Mutating a minibinder against a Rhodococcus jostii cupin-like protein

The target was the ChrR Cupin-like domain-containing protein from Rhodococcus jostii.

Target sequence: MPKPEMEFHRTQARWVQPEDAAPGVWEQQLSHDPETGDTSLLQRYDPGTRTTAGVITHEFWEEVLLLEGDLRDITLNRTFTAGMYACRPPGMRHGPYLSTLGCLMFVNTRYPTGA

Starting binder: RLRIKFYDRRYGVTATVDIEDGEVSVSVRPEDDVNLSDADLAEAEAQIERLARELLRLHEEDEAAARRR

Structure prediction before any mutation:
């Protein structure tokens, strides 16, 4: 099934701790396309959360809008705040990250189509 | 300068942290449906300020690194 038709509604799903993420990382799926794997979700870091050691890469496109809090890229020595946006193609090296006060992000992931 | 607004779910407050020129300011506001005693509110403010001062330290390190480039 493709992503469902969903008008504005309150997000009420429980926060889930992803299996392969650092402690303090929580996700709430908003929509998902089971045929493509494309997902929209909220991601939250608890205060003091650091992603796993090392630089991160993904096999999907990832777009992130930072909604609240702080997110520091340890490699770049830069702190990002609300309103900032990232677009990461598959394979882009990024992170690791530290959030001191905690943060909330909207994340969209999509896999490249059959090209 | 860093200005950071966030919801702190530990306490049910909306907080704003402002870091500028080595100064930290913190304000918190309980959400409408949250009842905090005066002691709980003070604890929330204290814990958020502690984290904000850590963020100040990191921000100053990042600024120093930028000046060396």

All structures and binding outcomes here came from computational prediction rather than measurement.

The first variant combined R3L and V17R, and predicted binding was sharply reduced. Binder Arg3, on the first strand, had only grazed target Thr81, while Val17, on the second, had rested against target Leu101. The variant could not be placed reliably on the target. A charged arginine beside that greasy leucine was the likelier culprit, though the mutations were not tested separately.

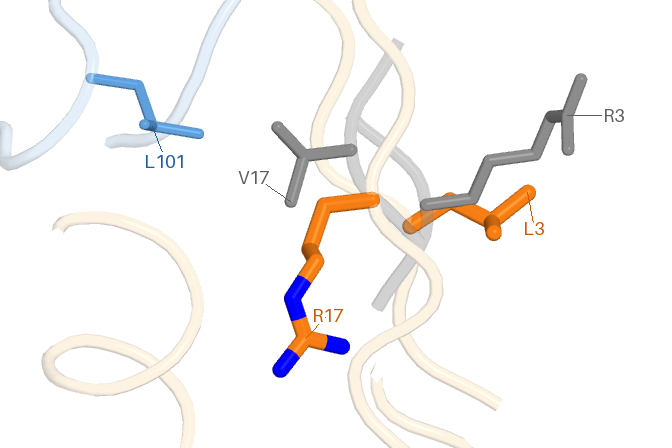
V17R and R3L laid onto the earlier pose near target Leu101, with old side chains gray, new ones orange and target residues blue. Here and below, any dashes link polar atoms that lie close in one sampled model; the text goes by what most predictions agree on, which may be fewer bonds.

I4R with A52G also greatly reduced predicted binding. The binder's Ile4 had lain across target Gly69, Asp70, Thr81 and Leu101, and Ala52 in the helix had just reached Leu101. No dependable complex emerged. Arginine may have been too long and polar for that snug site despite the nearby aspartate, and glycine tends to weaken helices.

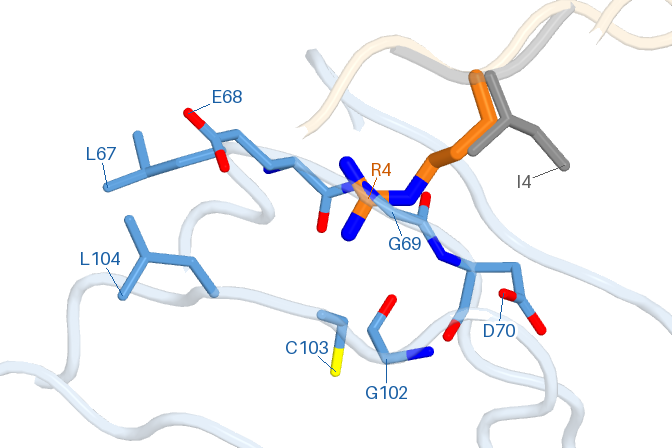
I4R laid onto the earlier pose, beside target Glu68, Gly69, Asp70 and Leu104.

Pairing R9W with L55Y left predicted binding much reduced, with no trustworthy pose. Binder Arg9, in a loop, had sat against the like-charged target Arg44, so replacing it might have relieved repulsion. However, Leu55 in the helix had fitted against target Asp70, Thr100 and Leu101, where a bulky tyrosine may not have had room.

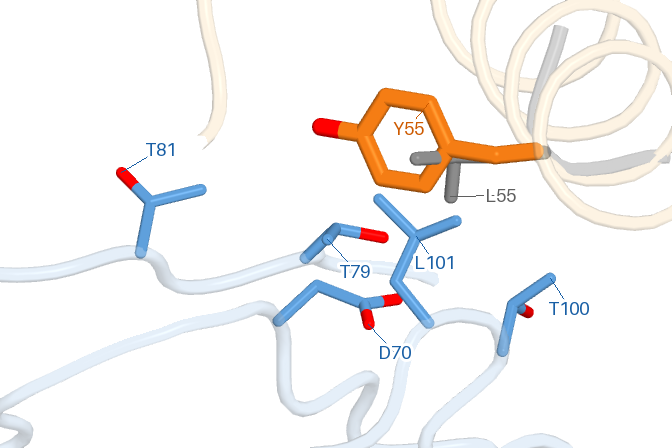
L55Y with target Asp70, Thr100 and Leu101.

F6I and L51F together reduced predicted binding. On the binder's first strand, Phe6 had touched only target Leu101, whereas Ile6 also reached Glu68, Gly69, Gly102 and Cys103. In the helix, Phe51 pressed on target Pro47 and Thr100, which Leu51 had merely brushed. Binder Arg9 left target Arg44 for Trp26 and a salt bridge with Asp46, while binder Asp62 lost target Asn77. Perhaps the new ring shifted the binder, but the added contacts evidently did not make a better fit.

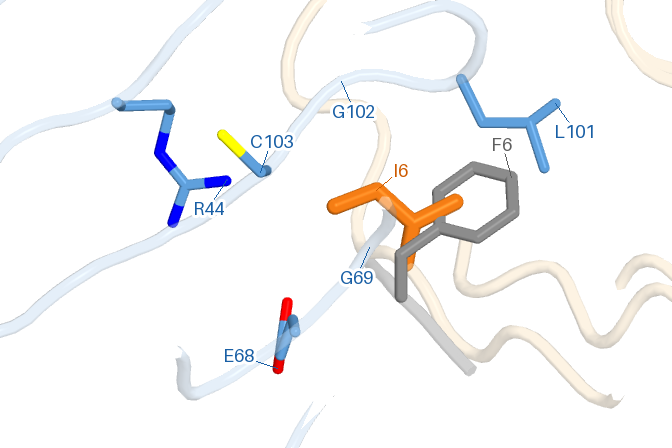
F6I among target Glu68, Gly69, Leu101, Gly102 and Cys103.

Predicted binding was heavily reduced by R3T with I48M. Binder Thr3 lost the arginine's faint contact with target Thr81. In the helix, Ile48 had skimmed target Leu101, while Met48 leaned on Pro47, and binder Phe6 picked up target Gly102 and Cys103. These modest changes did not explain so large a drop.

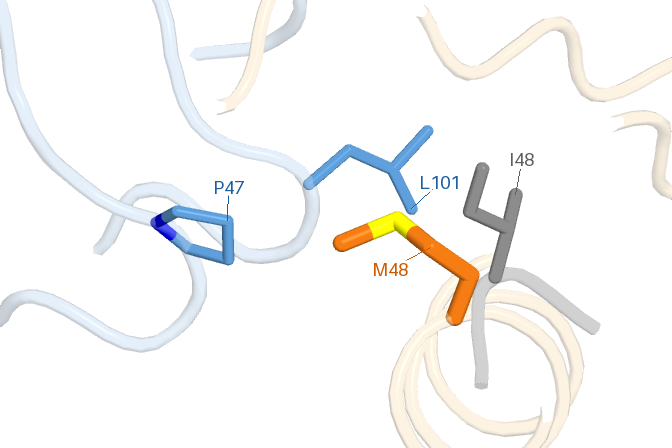
I48M near target Pro47 and Leu101.

Next came V17A with D62W, and predicted binding was strongly reduced, leaving no credible pose. Alanine offered less surface than binder Val17 for covering target Leu101. Binder Asp62, late in the helix, had formed a salt bridge with target Arg72 and touched Asn77, and tryptophan could not supply that charge. Either loss could have been responsible.

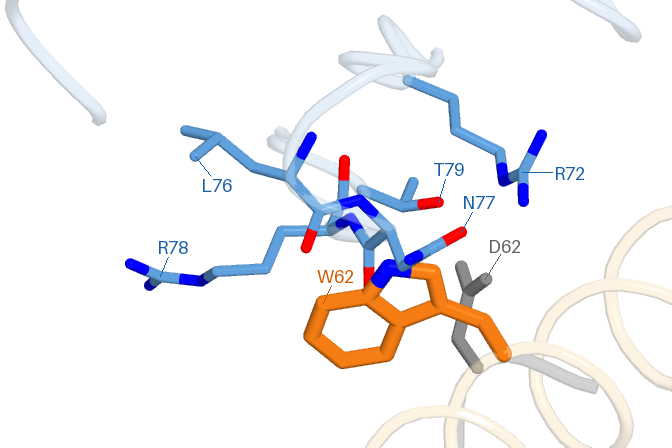
D62W laid onto the earlier pose, near target Arg72, Asn77 and Arg78.

With I48V and E54M, predicted binding was again greatly reduced. Binder Ile48 had been at the fringe of target Leu101, and Glu54 had lain against target Thr100. No reliable pose remained to interpret. Trimming the isoleucine may have loosened the binder's own packing, or methionine may have suited the polar threonine less well.

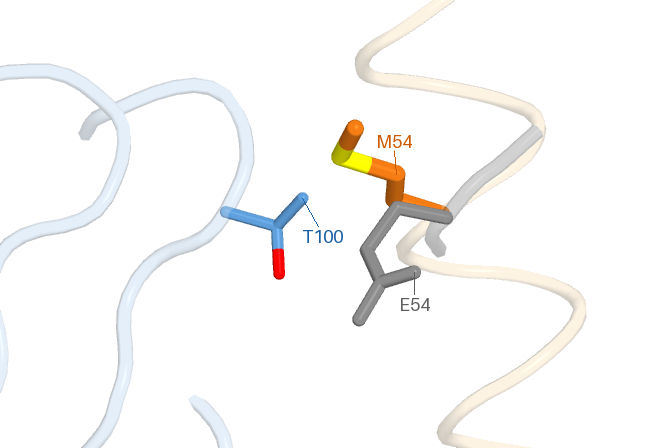
E54M laid onto the earlier pose beside target Thr100.

The combination of I4V and E60L improved predicted binding. Binder Val4 kept the isoleucine's contacts with target Gly69, Asp70 and Leu101 and gave up Thr81. Helix position 60 had no lasting target contact as either residue. Valine suits strands, and its smaller size may have let this one settle more comfortably, although Leu60 could have helped by stabilizing the helix. Both mutations entered the baseline.

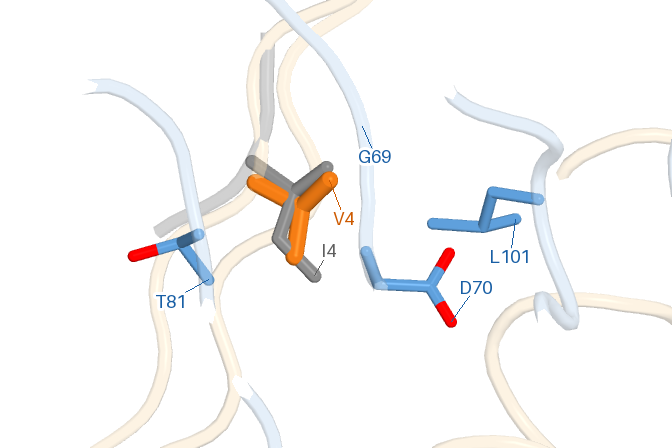
I4V with target Gly69, Asp70, Thr81 and Leu101.

Against that new baseline, F6Y with V17I reduced predicted binding by a wide margin. Both binder positions touched target Leu101 before and after, so the contacts gave no explanation. Each mutation enlarged its side chain, one adding a polar hydroxyl, and this hydrophobic spot may have had little space to spare.

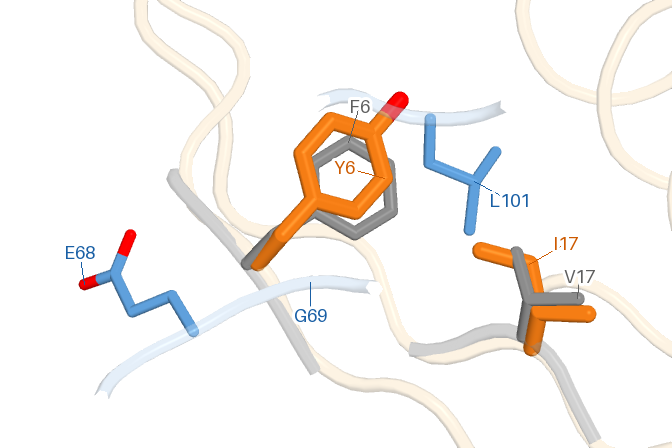
F6Y and V17I near target Glu68, Gly69 and Leu101.

I48M returned alongside E61D, and predicted binding was severely reduced. Binder Met48 again moved from target Leu101 to Pro47, and binder Phe6 gained target Gly69, Gly102 and Cys103. The shorter Asp61 lost the glutamate's light touch on target Arg72. Binder Glu54, Asp62 and Ala65 also stopped packing against target Thr100, Arg72 and Asn77, respectively, suggesting that the helix had eased away.

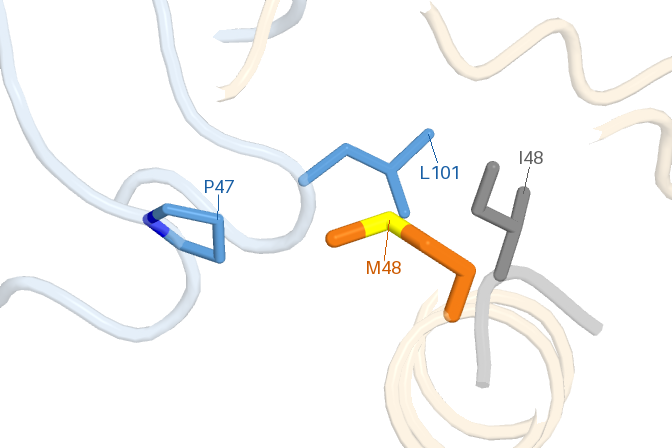
I48M alongside target Pro47 and Leu101.

Predicted binding improved with F6V and L56R. Binder Val6 kept the phenylalanine's contact with target Leu101 and added Gly69, while helix position 56 stayed clear of the target. A compact hydrophobic residue plausibly let the strand nestle against the glycine. Since the similar Ile6 had fared worse in different company, and Arg56 might have acted indirectly, the credit stayed with the pair. Both joined the baseline.

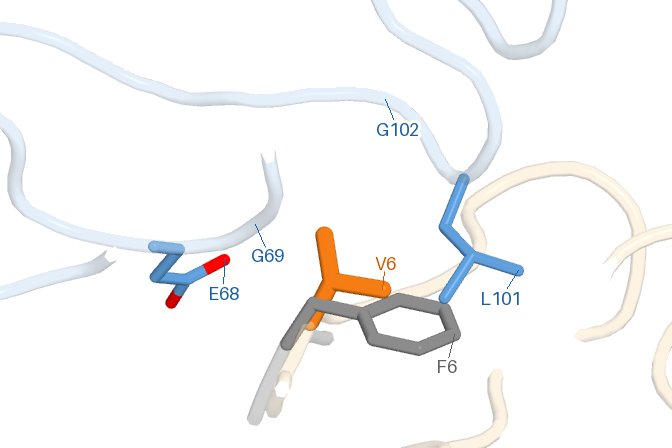
F6V beside target Glu68, Gly69, Leu101 and Gly102.

E54R with L58E brought a large reduction in predicted binding, and the binder adopted a different pose. In the baseline, its Glu54 had met target Thr100 and its Leu58 had rested on target Arg72. Now Arg54 sat against the like-charged Arg72 and hydrogen-bonded to Asn77, while Glu58 touched target Arg78 and hydrogen-bonded to Thr79. The new polar contacts apparently did not make up for the original helix packing.

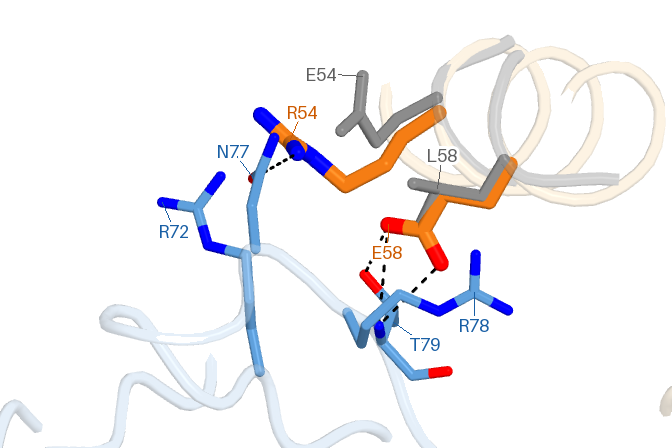
L58E and E54R near target Arg72, Asn77, Arg78 and Thr79, with the old binder laid onto the new pose.

For I48G with E61T, predicted binding was drastically reduced and no pose was convincing. Binder Ile48 had had little contact with target Leu101, but glycine could have left a cavity and softened the helix. Binder Glu61 by now formed a salt bridge with target Arg72, which a short, neutral threonine could not maintain.

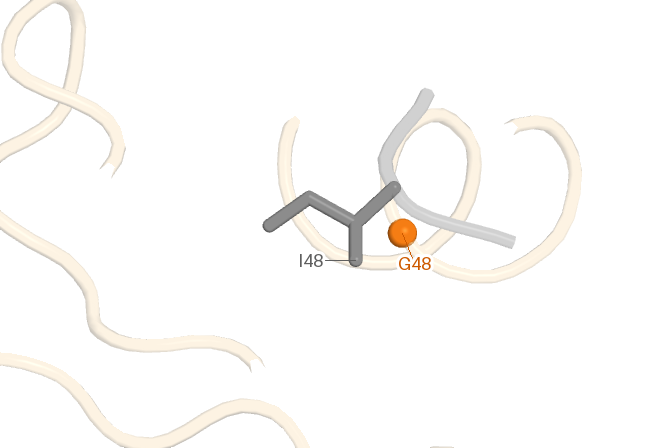
I48G laid onto the earlier pose, with no target residue close enough to draw.

V6T and R69W reduced predicted binding substantially. Binder Thr6 kept target Leu101 but lost Gly69, and the backbone hydrogen bond from binder Tyr7 to target Glu68 disappeared. At the binder's tail, Trp69 lost the arginine's glancing contacts with target Leu76 and Arg78. Binder Asp62 shifted from packing on target Arg72 toward Arg78 and Thr79, and Ala65 left target Asn77. Threonine is shaped like valine, so its polarity may have unsettled the strand, though the tryptophan could have contributed.

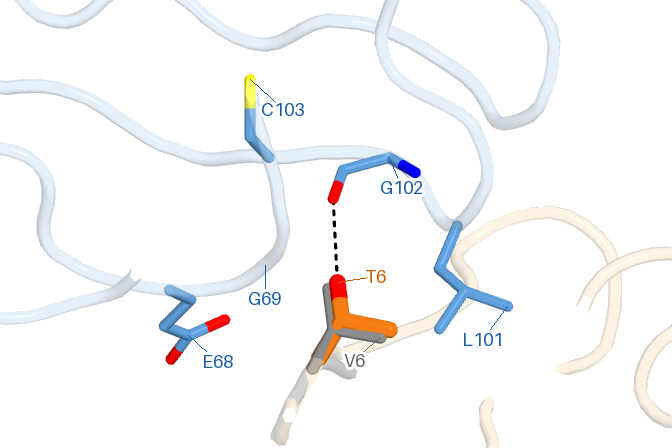
V6T among target Glu68, Gly69, Leu101, Gly102 and Cys103.

Under L55S and E61R, predicted binding was far reduced, with no reliable placement. Serine removed most of the surface that binder Leu55 had set against target Asp70, Thr100 and Leu101. Arginine reversed the charge that binder Glu61 had paired with target Arg72. Both probably weakened the helix's hold.

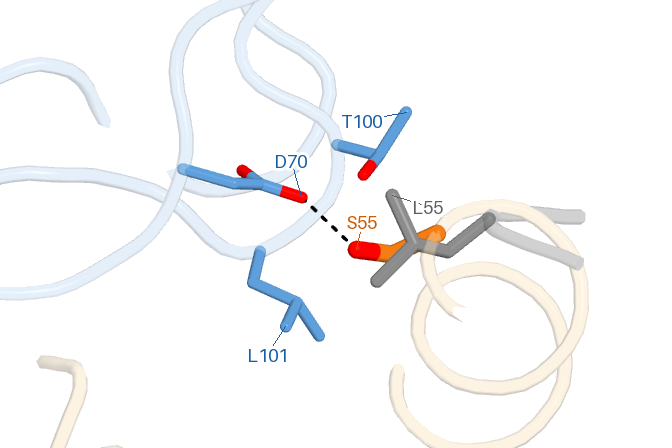
L55S with target Asp70, Thr100 and Leu101.

Y7R together with A65Y improved predicted binding. Binder Tyr7 had held target Glu68 through a backbone hydrogen bond, which Arg7 kept while adding side-chain packing and a salt bridge. Near the helix end, Tyr65 touched target Asn77 as the alanine had, and binder Asp62 gained a hydrogen bond to that asparagine. The new charge pair was an appealing explanation, but the tyrosine may have helped too. The baseline took on both.

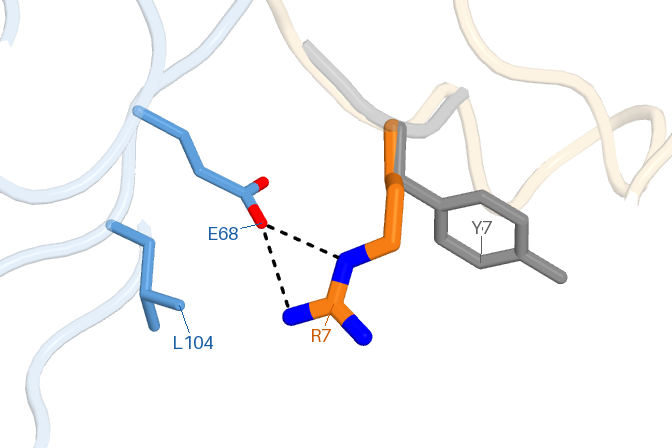
Y7R beside target Glu68 and Leu104.

I48V with Y65R left predicted binding greatly reduced. Binder Val48 grazed target Leu101 just as the isoleucine had. Binder Arg65 still touched target Asn77 but brought positive charge near Arg72, and the hydrogen bond from binder Asp62 to Asn77 vanished. Repulsion was a reasonable suspect, although every variant that changed Ile48 had also done badly.

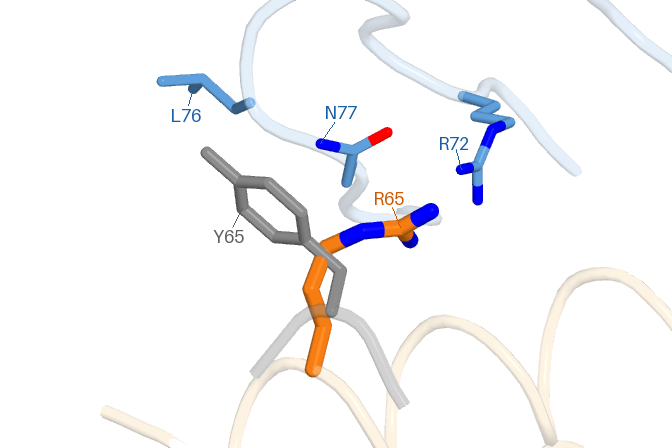
Y65R near target Arg72, Leu76 and Asn77.

The best design carried I4V, F6V, Y7R, L56R, E60L and A65Y. Its predicted binding was greatly improved over the start, and its interface was modelled with confidence.

Final binder: RLRVKVRDRRYGVTATVDIEDGEVSVSVRPEDDVNLSDADLAEAEAQIERLARELRRLHLEDEAYARRR

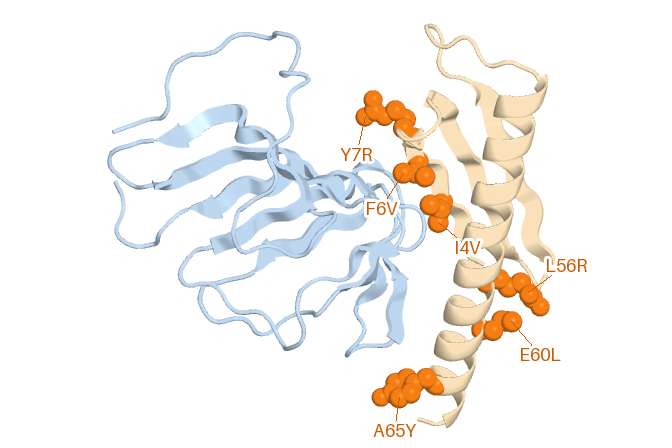
The whole final complex, with the target pale blue, the binder pale orange and side chains that differ from the start as orange spheres.

The predictions favored a binder whose first strand made backbone hydrogen bonds from Lys5 and Arg7 to target Gly69 and Glu68, with Arg7 also supplying a complementary charge. Around target Leu101 and Thr100, they favored modest hydrophobic side chains: valines at binder positions 4, 6 and 17, and leucines at 51 and 55. Along the helix, the preferred arrangement kept Glu54 against target Thr100, Leu58 and the acidic Glu61 and Asp62 against Arg72, and Tyr65 beside Asn77.

The changes to avoid, judging by the predictions, were added bulk, polarity or heavy trimming around target Leu101, positive charge or lost acids near target Arg72, and replacement of binder Ile48 despite its slight contact. Because mutations always came in pairs, each single-position preference remained an inference.